The surface that this nanobody covered was largely helical, mixing polar and charged side chains with hydrophobic ones. It belonged to an MSMEG_0570 family protein from an unclassified Picosynechococcus, and the sequence used may be one domain of that protein.

Target sequence: MPAVTFDIVWPDGSQDQFYSPSTVVHDYFQAGQYYGLTDFVHRSQTALTLASKRVEQRYGRPCSLALKQLQYIEQKANKFTDQPKAQVRILADDTEFD

Starting nanobody: QVQLVESGGGVVQPGRSLRLSCAASGSIDIIQIMGWYRQAPGKQRELVASIPTRLRLTNYADSVKGRFTISRDNSKNTMYLQMNSLKPEDTAVYYCYAAQLVGPKGPSLDYYKYWGQGTQVTVSS

Folding the sequences together gives this model.
């Protein structure tokens, strides 16, 4: 099952690597695009939950790394809620994918 | 399935307050946002306030900013709308809603919405 990685830029300019154990994430994010904070979190919640379910279907258990990453994303996004127009950027075509 | 049960509506004088409650039950872990819509007679249903379940970023209609406050009690899966300084124009049926993102992509997000039964709020002398 192909894993996907790409970099994201938080509103403060810090970067993180977004990991998904499934290509389903490509249905929810586009390279180079900006997403508002709530929009980004909702897409992450849905995409990573679906990705974890695909791992469970194949290997018999959820993807703990994907679910832990979701908790991290939620916690970090809450650091920016004083900026209601804050955005998260998916890095452009140079974003690494596995 | 998600069930939403509203309470707290009633008849009050202008300038008074009401607190609406919405209790959620069922498959609530899939819910990403909750909020309130209202519909006055002869008008379209409008968003009043919303609150994501895991992000502390609330949203309010301009007409209620500074007067209404939305909140959640994490331990009871209950959402509240504190409505202060009520005006006759706030008279409407208030609907609790909950939503889950279900669509993958496109120019807009596709949310599945669950609705409460509605509770009447009447502000009159």
């Amino acid at each position: 099952m192909p894993a996907v990685t790409f970099d994201i830029v938080w509103p403060d300019g810090s970067q993180d690597q977004f990991y998904s154990p499934s290509t389903v994430v490509h249905d929810y994010f586009q390279a180079g695009q900006y997403y508002g904070l709530t929009d980004f979190v909702h897409r992450s919640q849905t995409a990573l939950t679906l990705a974890s379910k695909r791992v469970e279907q194949r290997y018999g258990r959820p993807c703990s790394l994907a679910l832990k990453q979701l908790q991290y994303i939620e916690q970090k996004a809450n650091k920016f809620t004083d900026q209601p127009k804050a955005q998260v950027r998916i890095l452009a075509d140079d974003t690494e994918f596995d | 399935q998600v069930q939403l049960v509203e309470s707290g509506g009633g008849v009050v004088q202008p300038g008074r307050s009401l607190r609406l409650s919405c209790a959620a039950s069922g498959s609530i872990d899939i819910i990403q946002i909750m909020g309130w819509y209202r519909q006055a007679p002869g008008k379209q249903r409008e968003l009043v306030a919303s609150i994501p379940t895991r992000l502390r970023l609330t949203n309010y209609a301009d007409s209620v900013k500074g007067r209404f406050t939305i909140s959640r009690d994490n331990s009871k899966n209950t959402m509240y709308l504190q409505m202060n300084s009520l005006k006759p124009e706030d008279t409407a049926v208030y609907y609790c809603y909950a939503a889950q993102l279900v669509g993958p992509k496109g120019p807009s997000l596709d949310y599945y919405k669950y609705w409460g039964q509605g509770t009447q709020v009447t502000v009159s002398s």

All structures and binding effects described here were computed, and none was measured. Residues are numbered sequentially along each chain, without an antibody numbering scheme. Each candidate was made from, and compared with, the best design so far, called the template. Substitutions were always in the binder, within its loops CDR1, CDR2 and CDR3.

## Candidate 1: L109V

In CDR3, L109 rested against target R43. Shortening it to valine was predicted to boost binding, and this candidate became the template. V109 still lay against R43, so the contacts did not explain the gain.

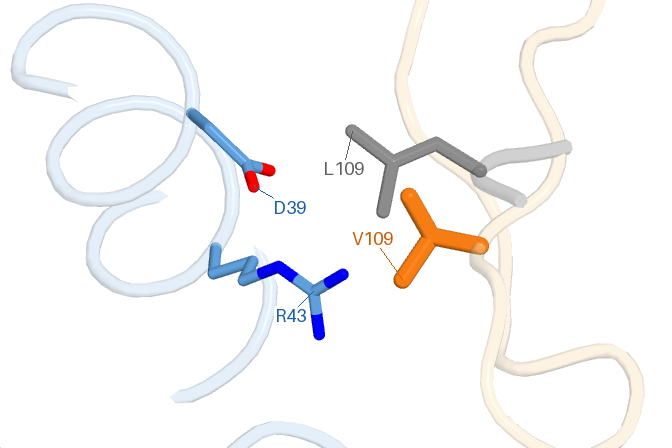
L109V beside target D39 and R43, with the old side chain gray, the new one orange and target residues blue, as in all the close-ups. In every panel, a dashed line is a polar contact in that particular model; a bond that most other predictions lack is treated as absent in the text.

## Candidate 2: Q32L and L101S

Q32, in CDR1, hydrogen-bonded to target H42, Q45 and T46. L101, in CDR3, lay against target Y28, H42, R43 and T46. With leucine and serine in their places, the nanobody was far less likely to bind, by the model. No reliable pose emerged. Leucine cannot form side-chain hydrogen bonds and serine offers little nonpolar surface, so either change could have been responsible.

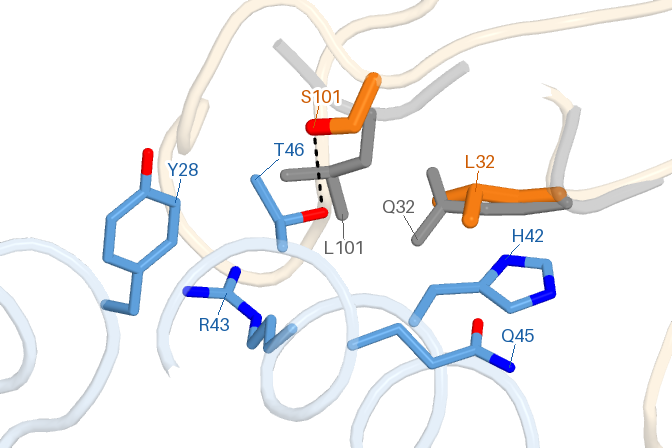
Q32L and L101S with target Y28, H42, R43, Q45 and T46.

## Candidate 3: I30L

I30, in CDR1, had no consistent contact with the target. Its isomer leucine was expected to hurt binding. L30 reached target T46 and T49, and binder D29 gained a salt bridge to target K53. However, binder Q32 lost its hydrogen bond to Q45, and binder L55 drew away from target L37 and T81. Those losses may have outweighed the gains.

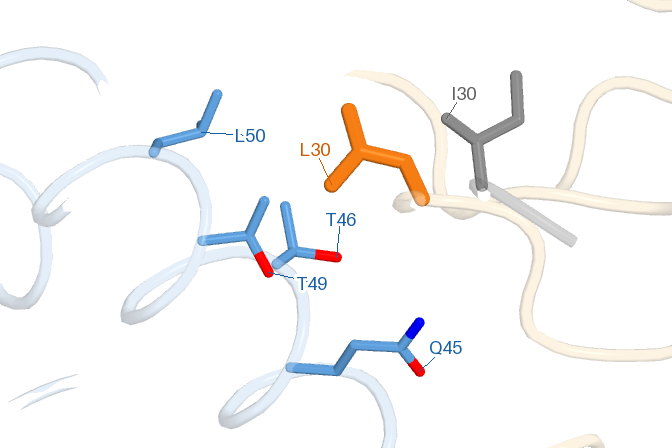
I30L near target Q45, T46, T49 and L50.

## Candidate 4: V109Q

The valine touching target R43 was replaced with the longer, polar glutamine. This was predicted to diminish binding. Q109 found no stable partner, and although binder V102 settled against target Y28, H42 and R43, binder Q32 and I33 lost some of their hold on H42. A compact nonpolar residue seemed to suit this position better.

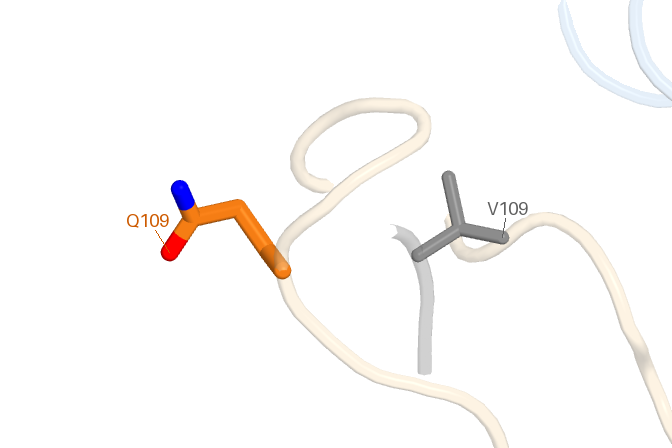
V109Q, with the old binder laid onto the new pose and no target residue close enough to draw.

## Candidate 5: Q32N

Q32 bonded to target H42, Q45 and T46, and asparagine offered the same amide on a shorter arm. The resulting nanobody was more likely to bind, by the model, and took over as the template.

N32 still hydrogen-bonded to the H42 backbone, Q45 and T46. Binder T53 and the backbone of I31 now also bonded to Q45, and D29 paired with target K53, while binder R56 and L101 each gave up some hydrogen bonding. The shorter amide probably let neighboring residues approach the helix while preserving its own polar partners.

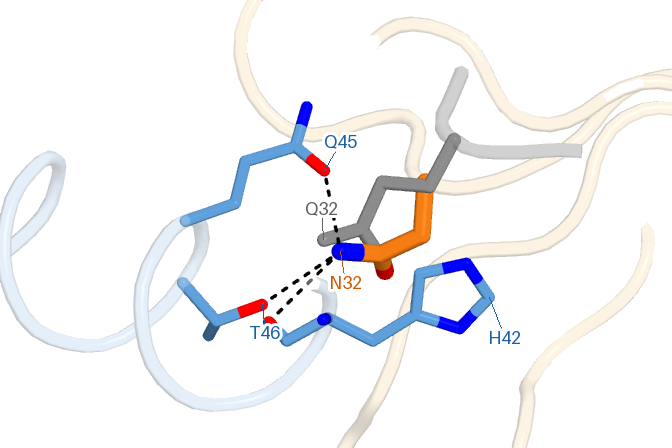
Q32N with target H42, Q45 and T46.

## Candidate 6: R56K

R56, in CDR2, leaned on target N78 and bonded to it through its own backbone. Lysine left predicted binding about the same, and the template was kept. K56 made the same contacts, suggesting that a long, positive side chain sufficed without arginine's guanidinium group.

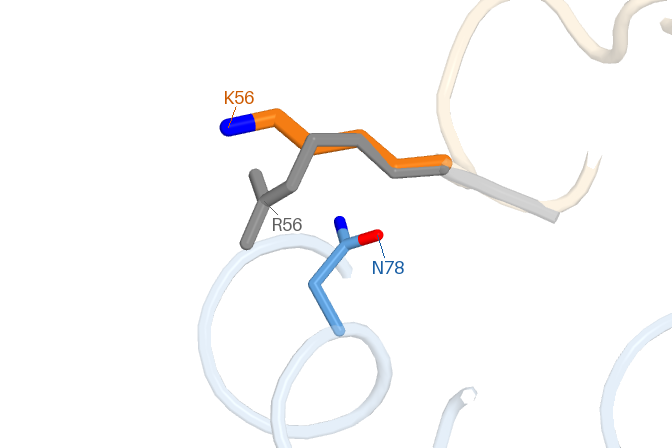
R56K next to target N78.

## Candidate 7: L55W and L101K

L55, in CDR2, nestled among target L37, T38, A77, N78 and T81, while L101 touched target Y28, H42 and R43. Introducing tryptophan and lysine was expected to hurt binding severely, and the nanobody could not be placed with confidence. Tryptophan may have been too large for its site, or lysine may have been repelled by R43. The pair could not distinguish these explanations.

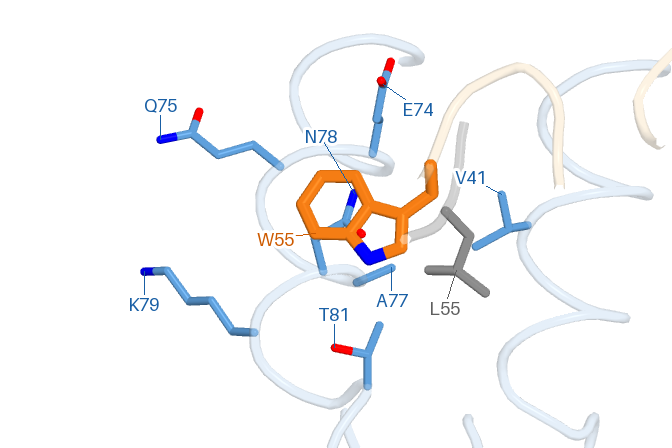
L55W, with the variant laid onto the earlier design's pose, among target V41, E74, A77, N78 and T81.

## Candidate 8: T53N

Binder T53, in CDR2, hydrogen-bonded to target Q45. Exchanging its hydroxyl for an amide was predicted to diminish binding. N53 bonded to Q45 through its backbone instead. Binder I31 lost its bond to Q45, and R54 lost contact with Q45 and target L70, although N32 gained a backbone bond to H42. Threonine's small hydroxyl apparently fitted the network around Q45 better.

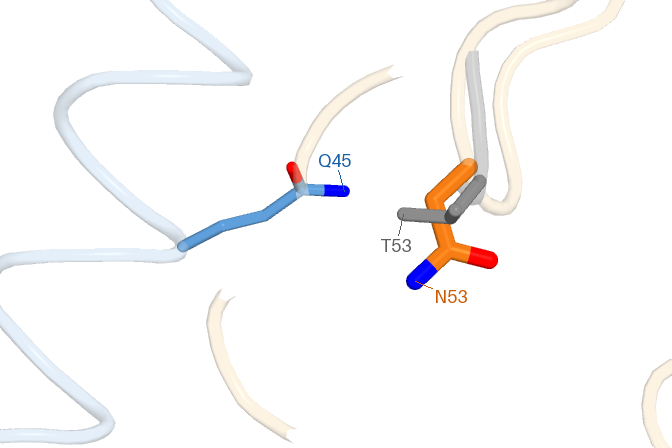
T53N beside target Q45.

## Candidate 9: R56T and Y111N

R56 lay along target N78, and Y111, in CDR3, both touched and hydrogen-bonded to target H42. Shortening them to threonine and asparagine made binding much less likely, by the model. There was no dependable pose to inspect. Losing the aromatic ring's reach to H42 was one plausible cause, but Y111N was not tested alone.

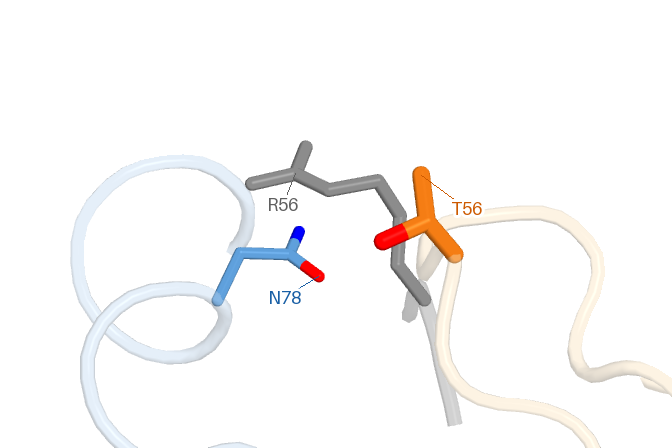
R56T near target N78, with the variant laid onto the earlier design's pose.

## Candidate 10: I30L and P104A

In this template, I30 only grazed target T49 and K53, and P104, in CDR3, was just in reach of target D27, Y28 and R43. Leucine and alanine together were predicted to boost binding, and both were carried forward.

L30 spread across target T46, T49, L50 and K53, A104 met Y28, and binder D29 gained contact with T49. Binder L101 and Y111 no longer packed against H42. Leucine's branched tip plausibly suited the threonine methyl groups and L50, while removing proline may have freed CDR3. Since I30L alone had been expected to hurt, the difference could have come from A104, from the N32 now present, or from both.

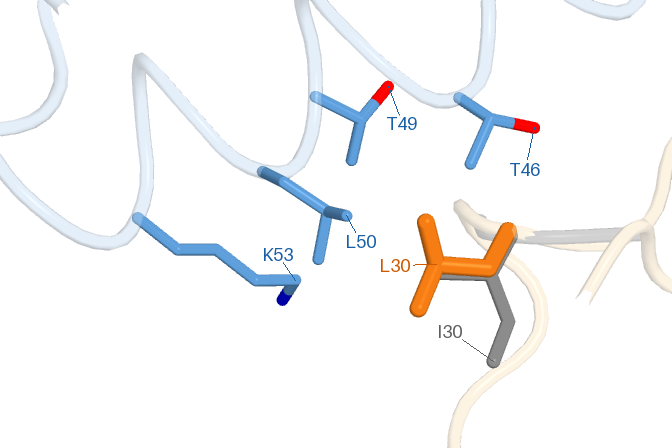
I30L with target T46, T49, L50 and K53.

## Candidate 11: R56K

On the new template, R56 still touched and bonded to target N78. Lysine was again expected to make little difference and was not adopted. It preserved the packing and the backbone hydrogen bond, so the two basic residues appeared interchangeable in both backgrounds.

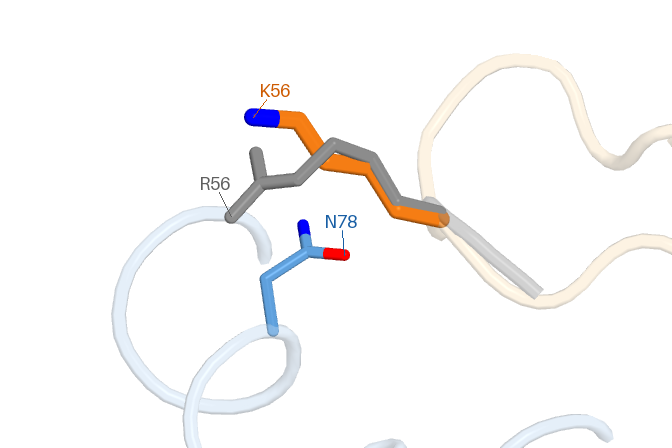
R56K alongside target N78.

## Candidate 12: L55F and L101M

L55 occupied the patch formed by target L37, T38, A77, N78 and T81, and L101 contacted target Y28, R43 and T46. Phenylalanine and methionine kept both positions hydrophobic. The combination was expected to hurt binding.

F55 added target V41 to its partners and M101 added H42. Elsewhere, binder I31 lost its bond to Q45, T53 switched to a backbone bond with Q45, and L30 left target K53, while A104 gained a backbone bond to R43. One or both new side chains may have shifted the nanobody, buying local contact at the expense of the polar network.

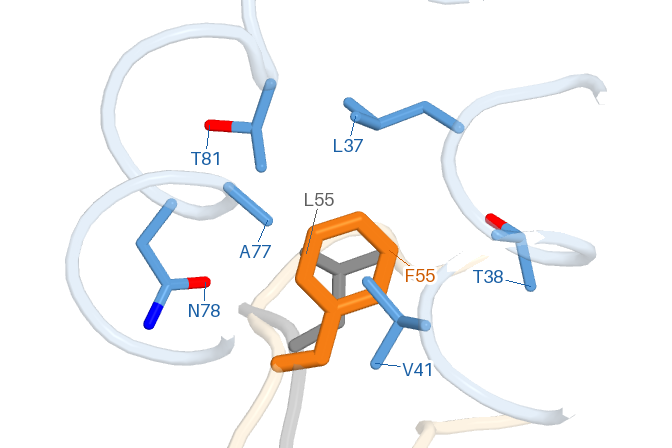
L55F among target L37, T38, V41, A77, N78 and T81.

## Candidate 13: L30V and N32Y

L30 covered target T46, T49, L50 and K53, and N32 bonded to H42, Q45 and T46. A smaller valine and a larger tyrosine were predicted to diminish binding sharply. The modelled placement became unreliable. The ring may have crowded a site suited to a small amide, though valine's shorter reach could also have contributed.

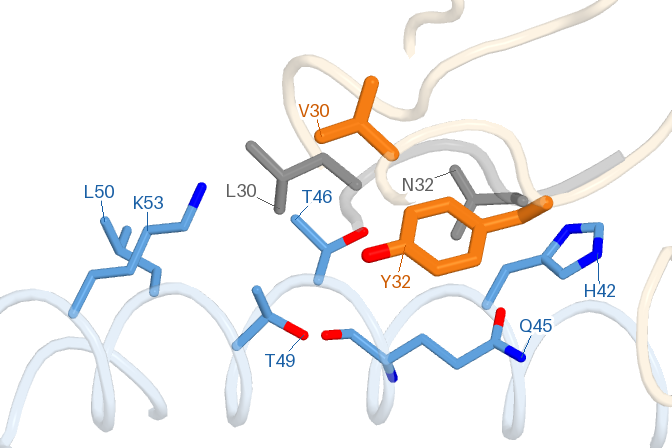
N32Y and L30V with target H42, Q45, T46, T49, L50 and K53.

## Candidate 14: N32D and P107K

N32 held its polar links to target H42, Q45 and T46, while the backbone of P107, in CDR3, bonded to target R43. With aspartate and lysine, the candidate was far less likely to bind, by the model, and had no well-defined pose. Aspartate resembles asparagine in shape but cannot donate the hydrogen bond that a backbone carbonyl, such as that of H42, requires. Lysine also removed proline's rigidity and put a positive charge near R43, so the cause remained uncertain.

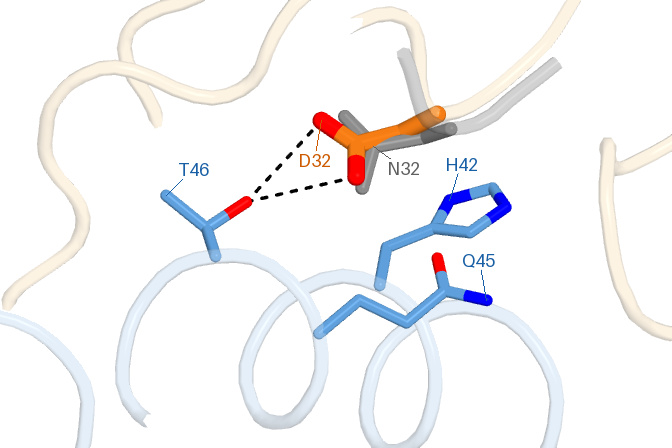
N32D beside target H42, Q45 and T46.

## Candidate 15: R54L

R54, in CDR2, lay against target Q45, L70 and E74, formed a salt bridge with E74, and bonded to N78 through its backbone. Leucine was predicted to bind about as well, so the template stayed unchanged. L54 kept the packing and backbone bond and added target V41, while binder L30 lost contact with T46. Either the salt bridge contributed little, or hydrophobic contact compensated for it.

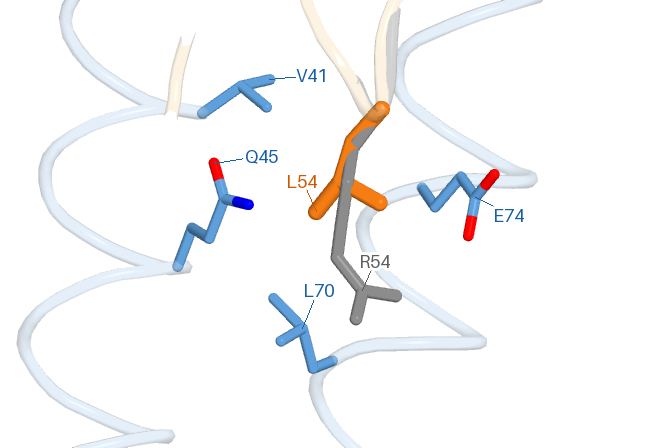
R54L with target V41, Q45, L70 and E74.

## Candidate 16: G106P

The backbone of G106, in CDR3, hydrogen-bonded to target R43. Replacing flexible glycine with proline was expected neither to help nor to hurt appreciably, and it was not retained. P106 touched target Q30 instead, and binder K105 formed a backbone-to-backbone bond with target D27. The loop seemed able to trade one set of contacts for another.

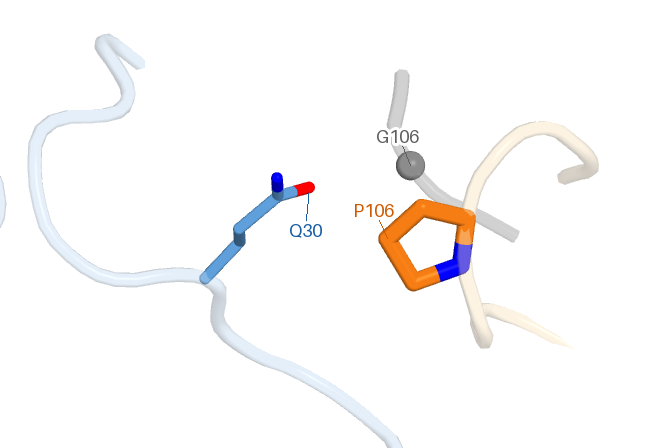
G106P near target Q30.

## Candidate 17: N32D and V109W

N32 was bonded to target H42, Q45 and T46, whereas V109 now only brushed target D39 and R43. Aspartate and tryptophan together were predicted to diminish binding greatly. No trustworthy complex was obtained. A second large loss involving N32D strengthened the suspicion that position 32 needed its donor group, although the bulky tryptophan could have done harm of its own.

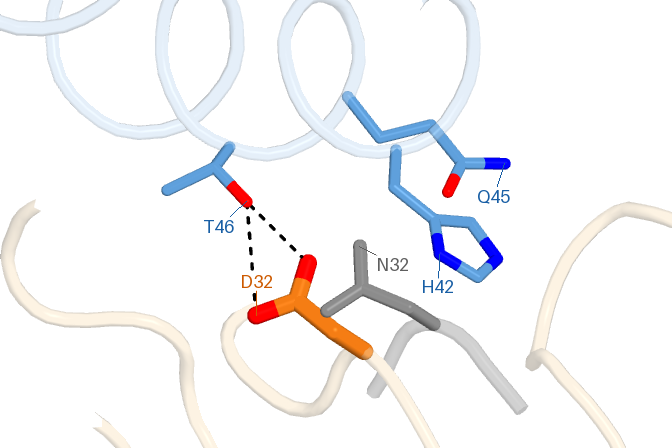
N32D with target H42, Q45 and T46.

## Candidate 18: L55I

L55 sat against target L37, T38, A77, N78 and T81. With isoleucine, the nanobody was about equally likely to bind, by the model, and leucine stayed in the template. I55 gained V41 and lost N78 while keeping the other partners. The patch apparently accepted either branching pattern in an aliphatic residue of this size.

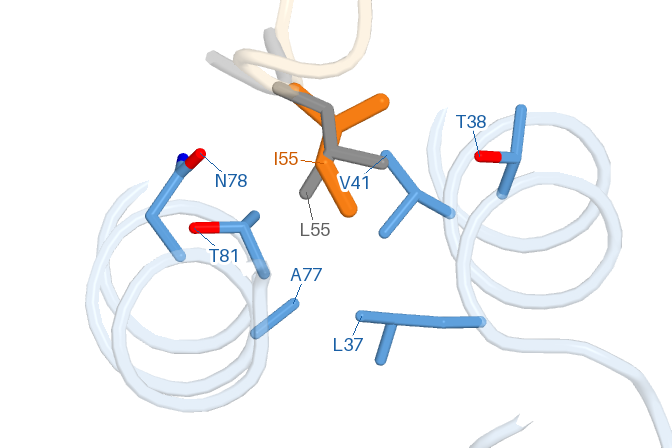
L55I among target L37, T38, V41, A77, N78 and T81.

## Candidate 19: N32H and R56N

N32 linked target H42, Q45 and T46, and R56 rested on target N78. Changing them to histidine and asparagine was expected to hurt binding greatly.

H32 still bonded to the H42 backbone and T46 but only touched Q45. N56 kept the backbone bond to N78 without packing against it. Binder L55 exchanged target L37 and T81 for V41, L30 lost K53, and L101 regained H42. The interface appeared to have loosened at both ends, but neither substitution could be singled out.

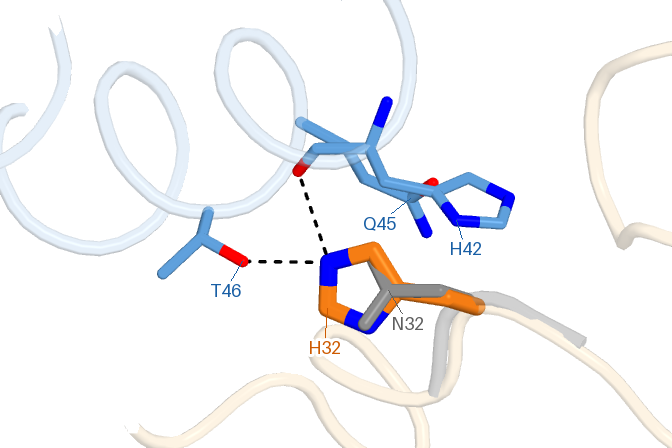
N32H beside target H42, Q45 and T46.

## The best design and the target's preferences

The best design was candidate 10, which carried I30L, Q32N, P104A and L109V. It was predicted to bind far better than the starting nanobody, and its interface was modelled with confidence.

Final nanobody: QVQLVESGGGVVQPGRSLRLSCAASGSIDLINIMGWYRQAPGKQRELVASIPTRLRLTNYADSVKGRFTISRDNSKNTMYLQMNSLKPEDTAVYYCYAAQLVGAKGPSVDYYKYWGQGTQVTVSS

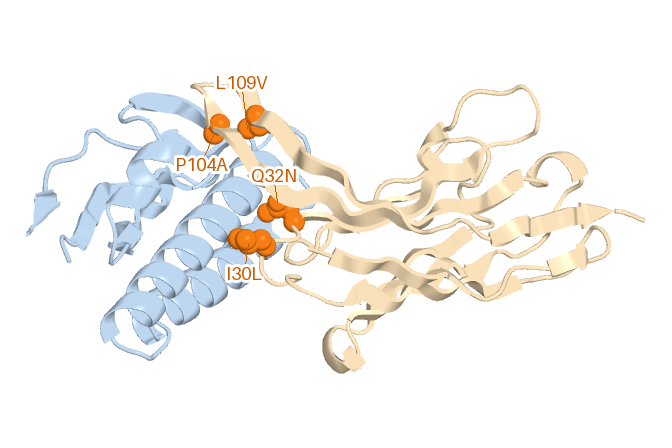
The whole final complex, with the target pale blue, the binder pale orange and side chains that differ from the start as orange spheres.

The predictions favored a precise polar fit around target H42, Q45 and T46. This came from a small amide at binder position 32, threonine at 53 and the backbone of I31, with Y111 also bonding to H42. Hydrophobic contacts flanked this center. Leucine or isoleucine at binder position 55 suited the patch around target L37, T38, A77 and T81. L30, in a design that also had N32 and A104, covered target T46, T49 and L50, beside the salt bridge from binder D29 to target K53.

Target N78 was held by the CDR2 backbone, with arginine or lysine equally acceptable at binder position 56 and arginine or leucine at 54. Near target Y28 and R43, the predictions favored keeping binder L101 and A104 and using a compact valine at 109, while position 106 tolerated glycine or proline.

The clearest substitutions to avoid were asparagine at binder position 53 and glutamine at 109, each predicted to diminish binding on its own. The predictions also disfavored designs with a hydrophobic, aromatic or acidic residue at 32, an aromatic at 55, a short side chain at 56, or replacements for L101, P107 or Y111, although these were seen only in pairs.